# Mutating a minibinder against a Rathayibacter ParB/Sulfiredoxin domain-containing protein

Target, a ParB/Sulfiredoxin domain-containing protein from an unclassified Rathayibacter (possibly one domain of it): MVALSDIDDSDSRIVGGQDFGKGYSPQDLEWALNAFVDVVVPTVAAGGTIDDLRARDAAEGRMGTRSYSDTYSGFLDGDAIKLDGVSGSFEVKNGYHRIWVARRMGLDSIPARVNDGG

Starting minibinder: SVKSAFLLKEYLYLKENKGKISLEKFKKHFTEFLKSQIKNYPENKEEYEKYLKKIKDPEFAKKLQKEMLKKYGIMLKFFEEYFQ

The predicted pose of the binder on its target:
Amino acid sequence: MVALSDIDDSDSRIVGGQDFGKGYSPQDLEWALNAFVDVVVPTVAAGGTIDDLRARDAAEGRMGTRSYSDTYSGFLDGDAIKLDGVSGSFEVKNGYHRIWVARRMGLDSIPARVNDGG
Amino acid sequence: SVKSAFLLKEYLYLKENKGKISLEKFKKHFTEFLKSQIKNYPENKEEYEKYLKKIKDPEFAKKLQKEMLKKYGIMLKFFEEYFQ
Repeated sequence: MVALSDIDDSDSRIVGGQDFGKGYSPQDLEWALNAFVDVVVPTVAAGGTIDDLRARDAAEGRMGTRSYSDTYSGFLDGDAIKLDGVSGSFEVKNGYHRIWVARRMGLDSIPARVNDGG
Repeated sequence: SVKSAFLLKEYLYLKENKGKISLEKFKKHFTEFLKSQIKNYPENKEEYEKYLKKIKDPEFAKKLQKEMLKKYGIMLKFFEEYFQ
């Protein structure tokens, strides 16, 4: 979990919902942040895997941008939010839309991976 | 859900305070969050106003606080064990 106050997304061009493409709406990302807390984290914390999330998606008829498996990929795996570590301020490598939605939701933190640049 | 969003809002405060919060401060934080949600999501106003009324009941507030601290504990363990 990274503090949103430590993230410098000032170069973002997002000002509203119109700046979201055809992939994810702001509402889809709000859903995903809630699904992360309610389902993905408890499942993995109990020893579950992405296959358990895929099984739950199938049982609930979930696909695409409102699926638990997609949420897993978007916060815990290859599509996780990536930040560069700069002392006192993180630069955004990816995840501008998720950061924008998290700020609008009034959150103070998000799941993100910090790359220190080696 | 508004409760899940509030956990993400409150996570860093709880972590800095070793998973502890007084009932009075918990109610203050949740009330402030609900008011911000009404501003940001007026389409969901009815739900948030329902919670604003409910949080005034001390038994509801105590139950919600316990639920939230339990969920916080799960998230803390997850990030300490799986996201290092």

All structures and binding outcomes here came from computer prediction, and none was measured.

## Helices 1 and 2 and the adjoining loop

The first mutant changed binder lysine 9 to asparagine, asparagine 40 to tyrosine, tyrosine 41 to glutamate and phenylalanine 79 to leucine. It was predicted to bind far worse than the start, which remained the running best. No reliable pose emerged. Lys9's salt bridge to target Asp108 was forfeited, and Glu41 may have been repelled by target Glu30, formerly Tyr41's hydrogen-bond partner.

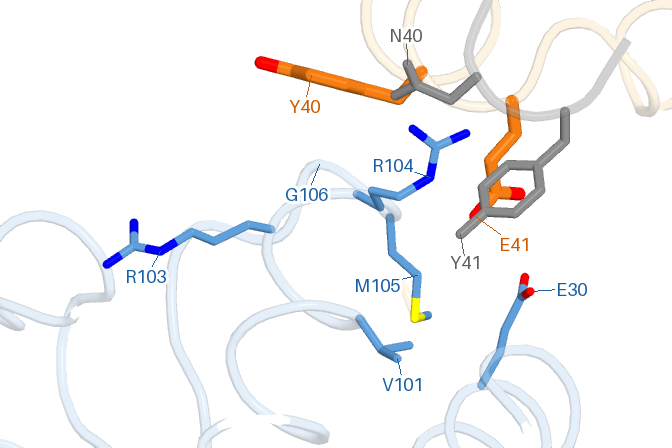
Tyrosine 41 to glutamate and asparagine 40 to tyrosine near target Glu30, Arg104 and Met105, with old side chains gray, new ones orange and target residues blue. In every panel, a dashed line is a polar contact in that particular model; the text counts only contacts that most of the models share.

Changing leucine 8 to phenylalanine, lysine 9 to leucine, phenylalanine 33 to tyrosine and methionine 75 to glutamine was predicted to diminish binding sharply. The model could not place this binder with confidence. Leucine could not pair with target Asp108, and polar glutamine perhaps suited target Met1 and Val37 poorly.

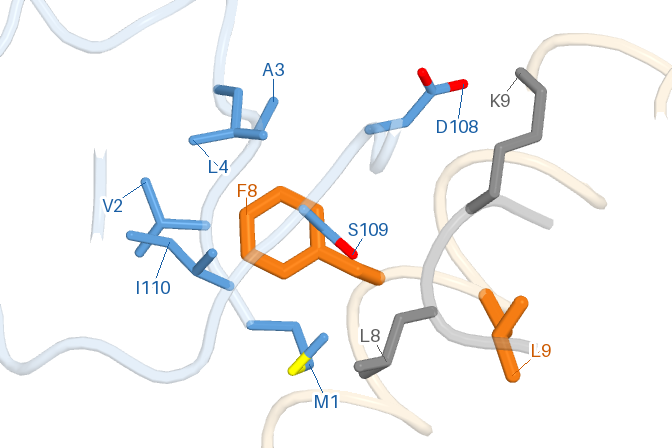
Leucine 8 to phenylalanine and lysine 9 to leucine, overlaid on the earlier pose near target Met1, Asp108 and Ser109.

The next mutant combined leucine 8 to phenylalanine, leucine 12 to tryptophan and tyrosine 41 to methionine. It was predicted to bind better and became the running best. Phe8 kept leucine's contacts with target Leu33, Val37 and Leu107, reached Met1 and Pro111, and made backbone hydrogen bonds with Asp108 and Ser109. The ring plausibly filled this hydrophobic pocket more completely, though the gain belonged to the whole set. Trp12 lay against target Ala3 and Asp108, while Met41 traded a hydrogen bond to target Glu30 for contact with Pro26 and Gln27.

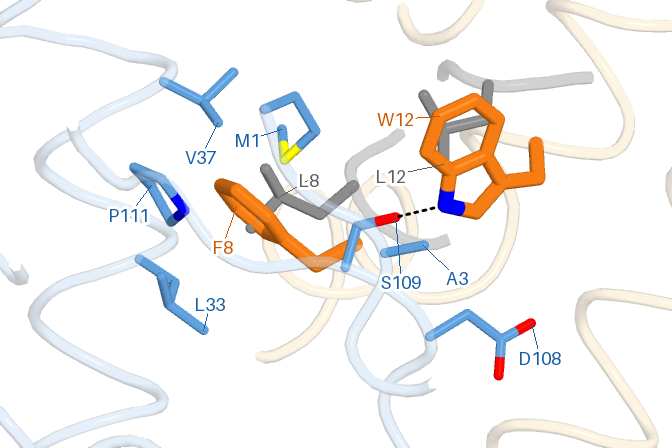
Leucine 8 to phenylalanine and leucine 12 to tryptophan among target Met1, Ala3, Leu33, Val37 and Pro111.

Lysine 3 to leucine, tyrosine 11 to serine and phenylalanine 79 to tyrosine were together expected to reduce affinity, and were dropped. Position 3 hardly met the target either way. Ser11 still touched target Met1 and added a hydrogen bond to Ser109, and Tyr79 kept phenylalanine's partners. Binder Val2 and Ser4 lost contacts with target Glu30 and Asn34, respectively, but the cause of the decline was unclear.

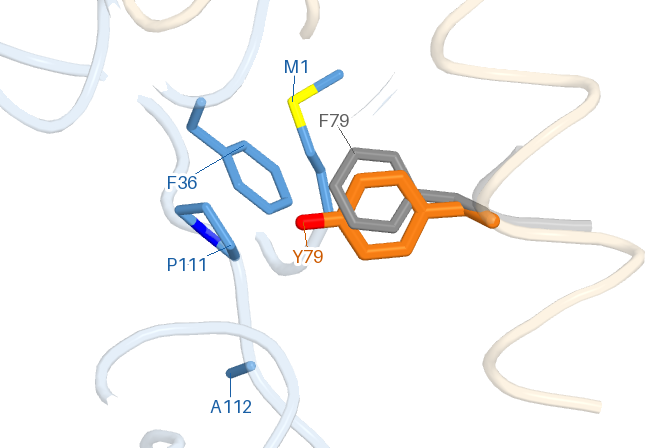
Phenylalanine 79 to tyrosine beside target Met1, Phe36 and Pro111.

In helix 2, serine 36 to asparagine with glutamine 37 to methionine was predicted to stabilize the complex, and both were carried forward. Ser36 had made no lasting contact, whereas the longer Asn36 hydrogen-bonded to the backbone of target Arg104 and Met105. Met37 settled against target Glu30 and Met105, which glutamine had only grazed. These gains apparently outweighed the loss of binder Lys9's salt bridge to Asp108.

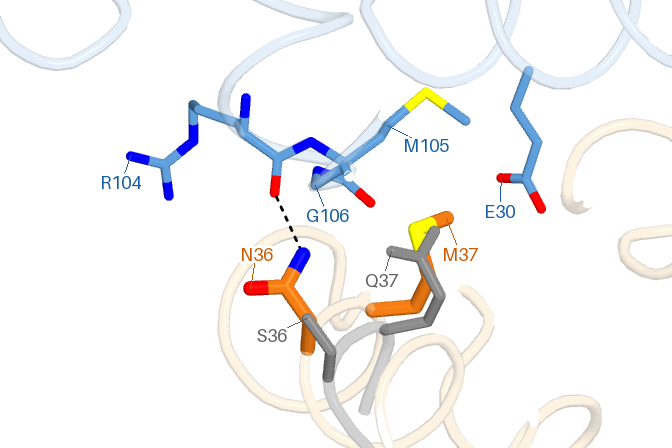
Glutamine 37 to methionine and serine 36 to asparagine beside target Glu30, Arg104 and Met105.

## The hydrophobic pocket and helix 4

Phenylalanine 8 to isoleucine, paired with lysine 71 to isoleucine, was predicted to be highly damaging. Ile8 sat against target Leu33, Asn34 and Arg104, without the ring's contacts to Met1, Phe36 and Pro111 or its backbone bonds, suggesting that helix 1 had shifted. Ile71 gave up lysine's salt bridge to target Asp38.

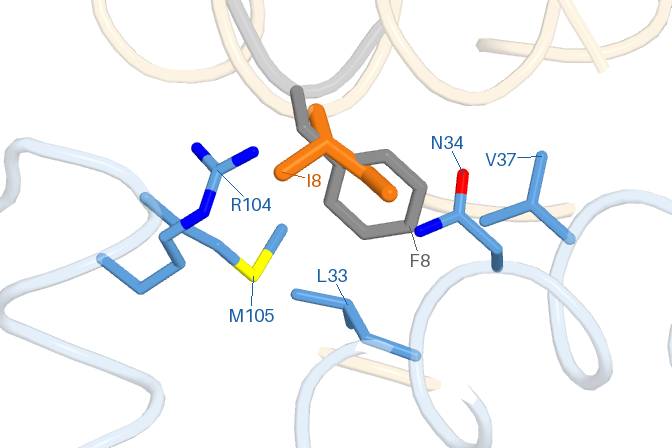
Phenylalanine 8 to isoleucine near target Leu33, Asn34 and Arg104, with the old binder overlaid on the new pose.

Another mutant changed phenylalanine 8 to lysine, lysine 9 to asparagine, methionine 41 to serine and tyrosine 48 to asparagine. Predicted binding was far worse, with no trustworthy pose. Burying a charge in Phe8's nonpolar pocket was probably costly, and the shorter residues at 41 and 48 may have fallen short of target Met105 and Glu30, respectively.

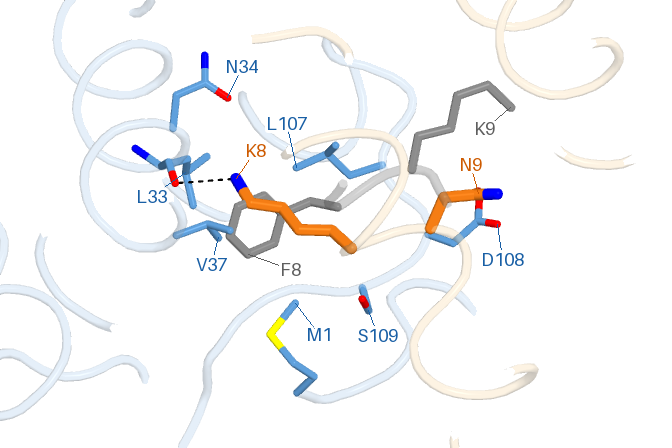
Phenylalanine 8 to lysine and lysine 9 to asparagine near target Leu33, Val37, Leu107 and Asp108.

Leucine 7 to phenylalanine, methionine 75 to tryptophan, glutamate 81 to lysine and phenylalanine 83 to tyrosine were jointly expected to enhance affinity, giving a new running best. Trp75 retained target Phe36 and Val41 and exchanged Val37 for Met1 and Pro111, both also touched by Phe8. Where Phe83 had rested only on target Arg113, Tyr83 also reached Leu76, Pro111 and Ala112 and hydrogen-bonded to the backbone of Phe75. Phe7 stayed on target Val37, and position 81 remained off the interface. The larger aromatics in helix 4 seemed the likeliest contributors, though neither was tested alone.

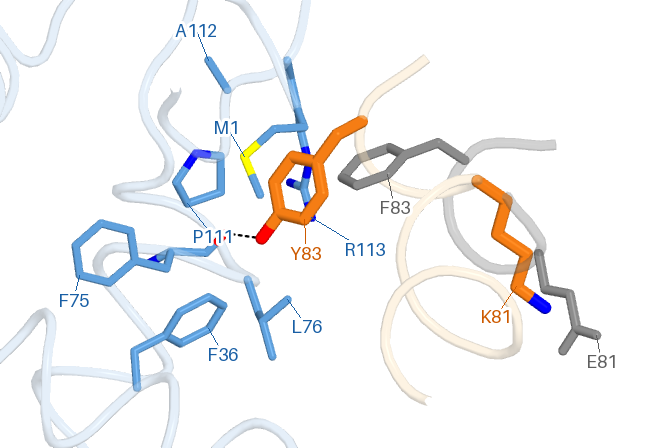
Phenylalanine 83 to tyrosine and glutamate 81 to lysine, with target Phe75, Leu76, Pro111 and Arg113 drawn and the old binder overlaid on the new pose.

A mutant carrying phenylalanine 7 to leucine, phenylalanine 8 to tyrosine, asparagine 40 to serine and lysine 71 to leucine was predicted to destabilize the complex severely. Tyr8 hydrogen-bonded to the backbone of target Leu33 but lost Phe36 and the backbone bond with Asp108, so the pocket may have accommodated a hydroxyl poorly. Leu7 only brushed target Val37. Ser40 and Leu71 preserved their predecessors' contacts.

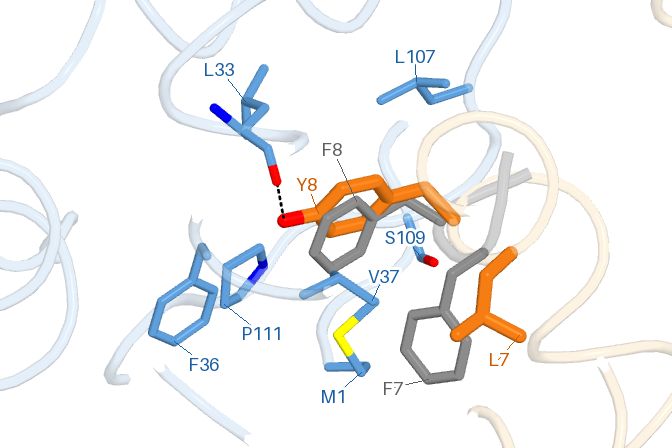
Phenylalanine 8 to tyrosine and phenylalanine 7 to leucine near target Leu33, Phe36 and Val37.

With phenylalanine 8 to tryptophan, tyrosine 11 to leucine and tyrosine 83 to isoleucine, the binder was predicted to bind much worse. Its placement was uncertain. Tryptophan may have overfilled the pocket, and Ile83 had no hydroxyl to offer the backbone of target Phe75.

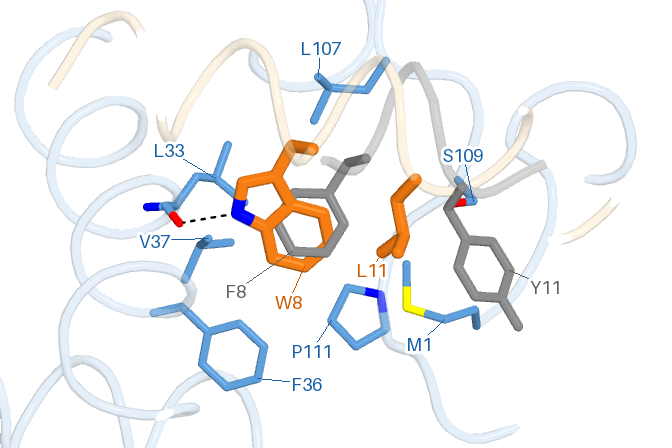
Phenylalanine 8 to tryptophan and tyrosine 11 to leucine near target Met1, Phe36 and Pro111.

Phenylalanine 7 to isoleucine plus phenylalanine 8 to aspartate was expected to reduce affinity greatly. Ile7 still met target Val37, but Asp8 retained only Leu107 and lost the backbone bonds. A short, charged side chain in a nonpolar pocket was the more probable cause.

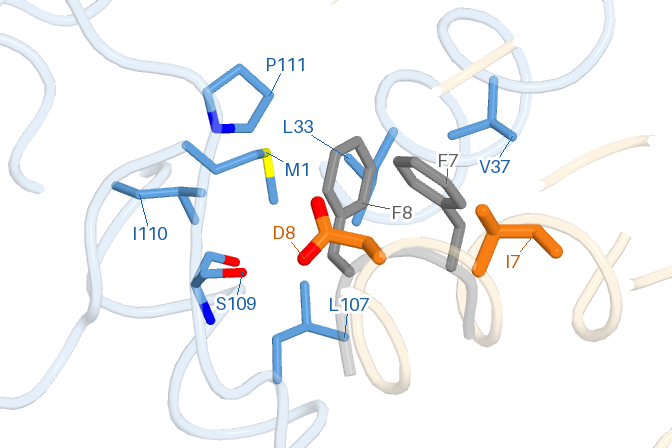
Phenylalanine 8 to aspartate and phenylalanine 7 to isoleucine near target Val37, Leu107 and Pro111.

Returning phenylalanine 8 to leucine while changing tryptophan 75 to lysine was predicted to diminish binding heavily. Leu8 touched only target Val37 and Leu107, keeping a backbone bond to Ser109, and Lys75 touched only Val37. Neither reached target Met1, Phe36 or Pro111, the patch the two rings had shared.

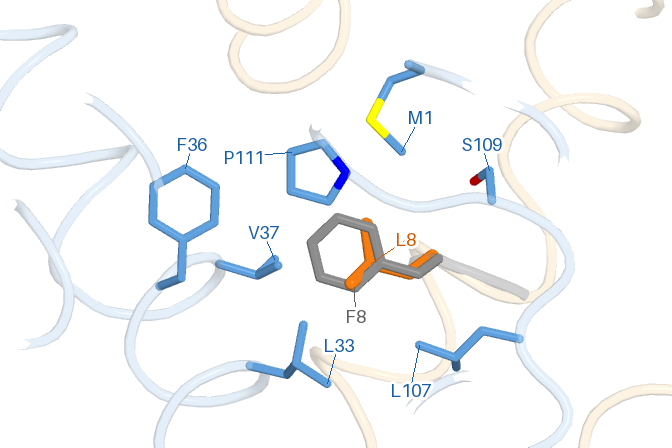
Phenylalanine 8 to leucine among target Met1, Phe36, Val37, Leu107 and Pro111.

## The rim and the binder's N-terminus

Lysine 9 to arginine, phenylalanine 33 to leucine, glutamate 43 to alanine and tyrosine 82 to tryptophan were predicted to be very damaging in combination. Trp82 gained contact with target Val44 and Leu76. However, positions 9 and 33 lost their packing against target Leu107, and Ala43 could not keep glutamate's salt bridge to Arg66. Backbone bonds from binder residues 2, 4 and 5 to target Asn34 also vanished. The scattered losses apparently exceeded the gains.

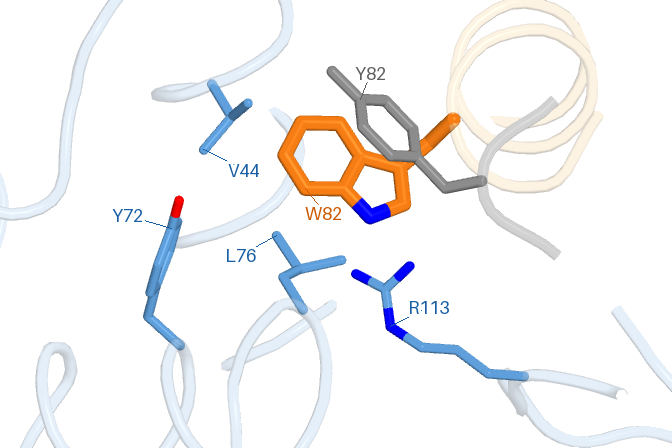
Tyrosine 82 to tryptophan near target Val44, Leu76 and Arg113.

Much worse binding was predicted for serine 1 to tyrosine, tyrosine 11 to isoleucine and tryptophan 75 to valine. Tyr1's backbone bonded to target Asn34 instead of Asp38, and Ile11 stayed on Met1. Val75 held only target Val41, presumably being too short to span Met1, Phe36 and Pro111. Phe8 was unchanged, so that ring alone seemed insufficient.

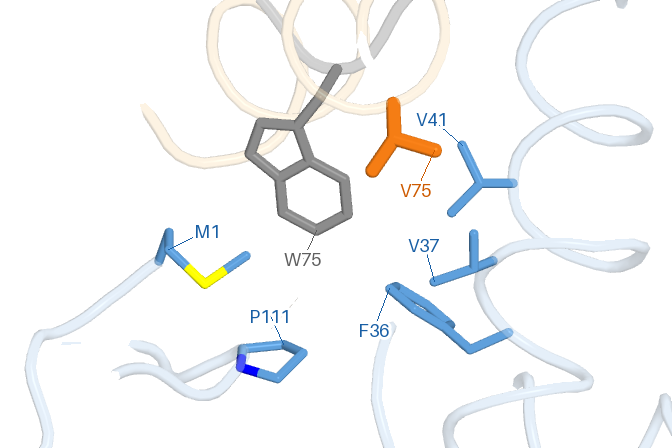
Tryptophan 75 to valine near target Met1, Phe36, Val41 and Pro111.

Serine 4 to alanine, phenylalanine 8 to valine, methionine 41 to isoleucine and isoleucine 74 to valine were predicted to destabilize the complex greatly. Ala4 lost serine's hydrogen bonds to target Asn34 and Asp38, Val8 reached only Leu107, and Ile41 lost Glu30 and Arg104. Position 74 stayed marginal. Binder Lys9 regained its salt bridge to target Asp108, which apparently could not offset the underfilled pocket and missing bonds.

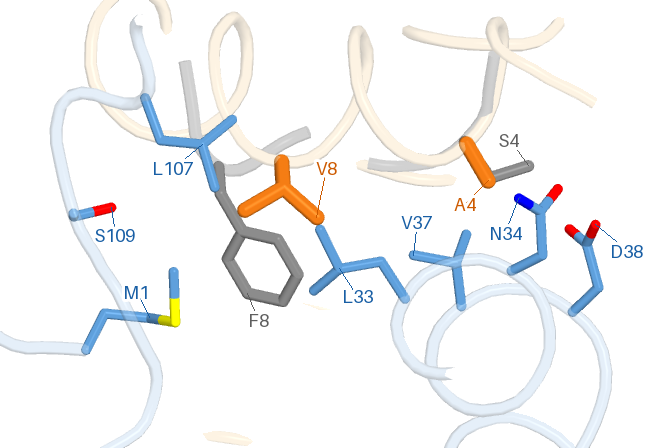
Phenylalanine 8 to valine and serine 4 to alanine near target Asn34, Val37, Asp38 and Leu107.

Serine 1 to tyrosine with tyrosine 48 to arginine was predicted to bind far worse, and yielded no dependable pose. Ser1 had bonded to target Asp38 through its backbone, and Tyr48 had hydrogen-bonded to Glu30. Arginine might have paired with that glutamate, so charge complementarity did not explain the result.

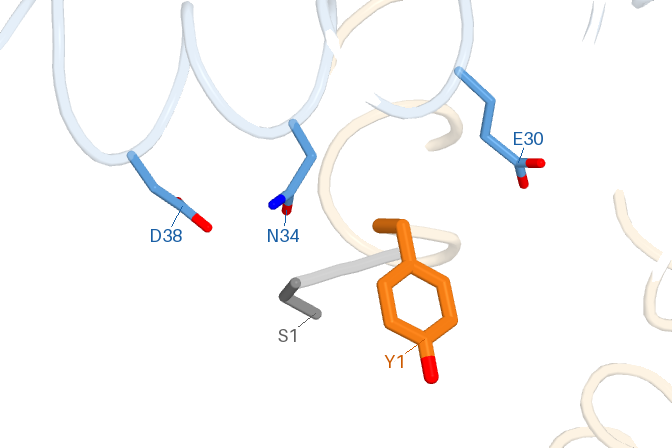
Serine 1 to tyrosine near target Glu30, Asn34 and Asp38.

## The interface as a whole

The best design overall carried the mutations of the third, fifth and eighth mutants. It was predicted to bind far better than the start, with a confidently modelled interface.

Its sequence: SVKSAFFFKEYWYLKENKGKISLEKFKKHFTEFLKNMIKNMPENKEEYEKYLKKIKDPEFAKKLQKEMLKKYGIWLKFFEKYYQ

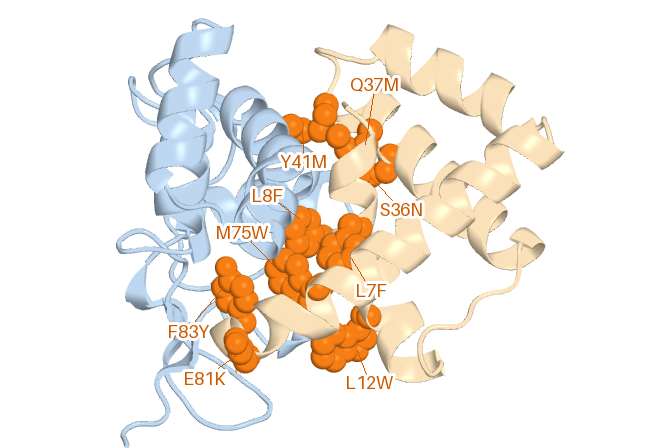
The final complex, with the target pale blue, the binder pale orange and side chains that differ from the start as orange spheres.

The predictions favored aromatic coverage of the target's hydrophobic surface. Binder Phe8 filled the pocket of Met1, Leu33, Phe36, Val37, Leu107 and Pro111, with its backbone bonded to Asp108 and Ser109. Trp75 shared that patch, Phe79 covered target Val41, Val44, Ala45 and Leu76, and Tyr83 combined packing with a hydrogen bond to target Phe75.

Around this core, they favored methionines at binder positions 37 and 41 against target Met105, and small polar residues placed to hydrogen-bond: binder Ser4 to Asn34 and Asp38, and binder Asn36 and Asn40 to the target backbone around Arg104. Binder Tyr48 supplied a hydrogen bond to target Glu30, and binder Glu43 a salt bridge to Arg66.

The predictions disfavored smaller, charged or bulkier replacements for Phe8, short or polar residues at 75, and trading established contacts for an isolated new one. Because every mutant carried several mutations, these preferences remained inferences from combinations.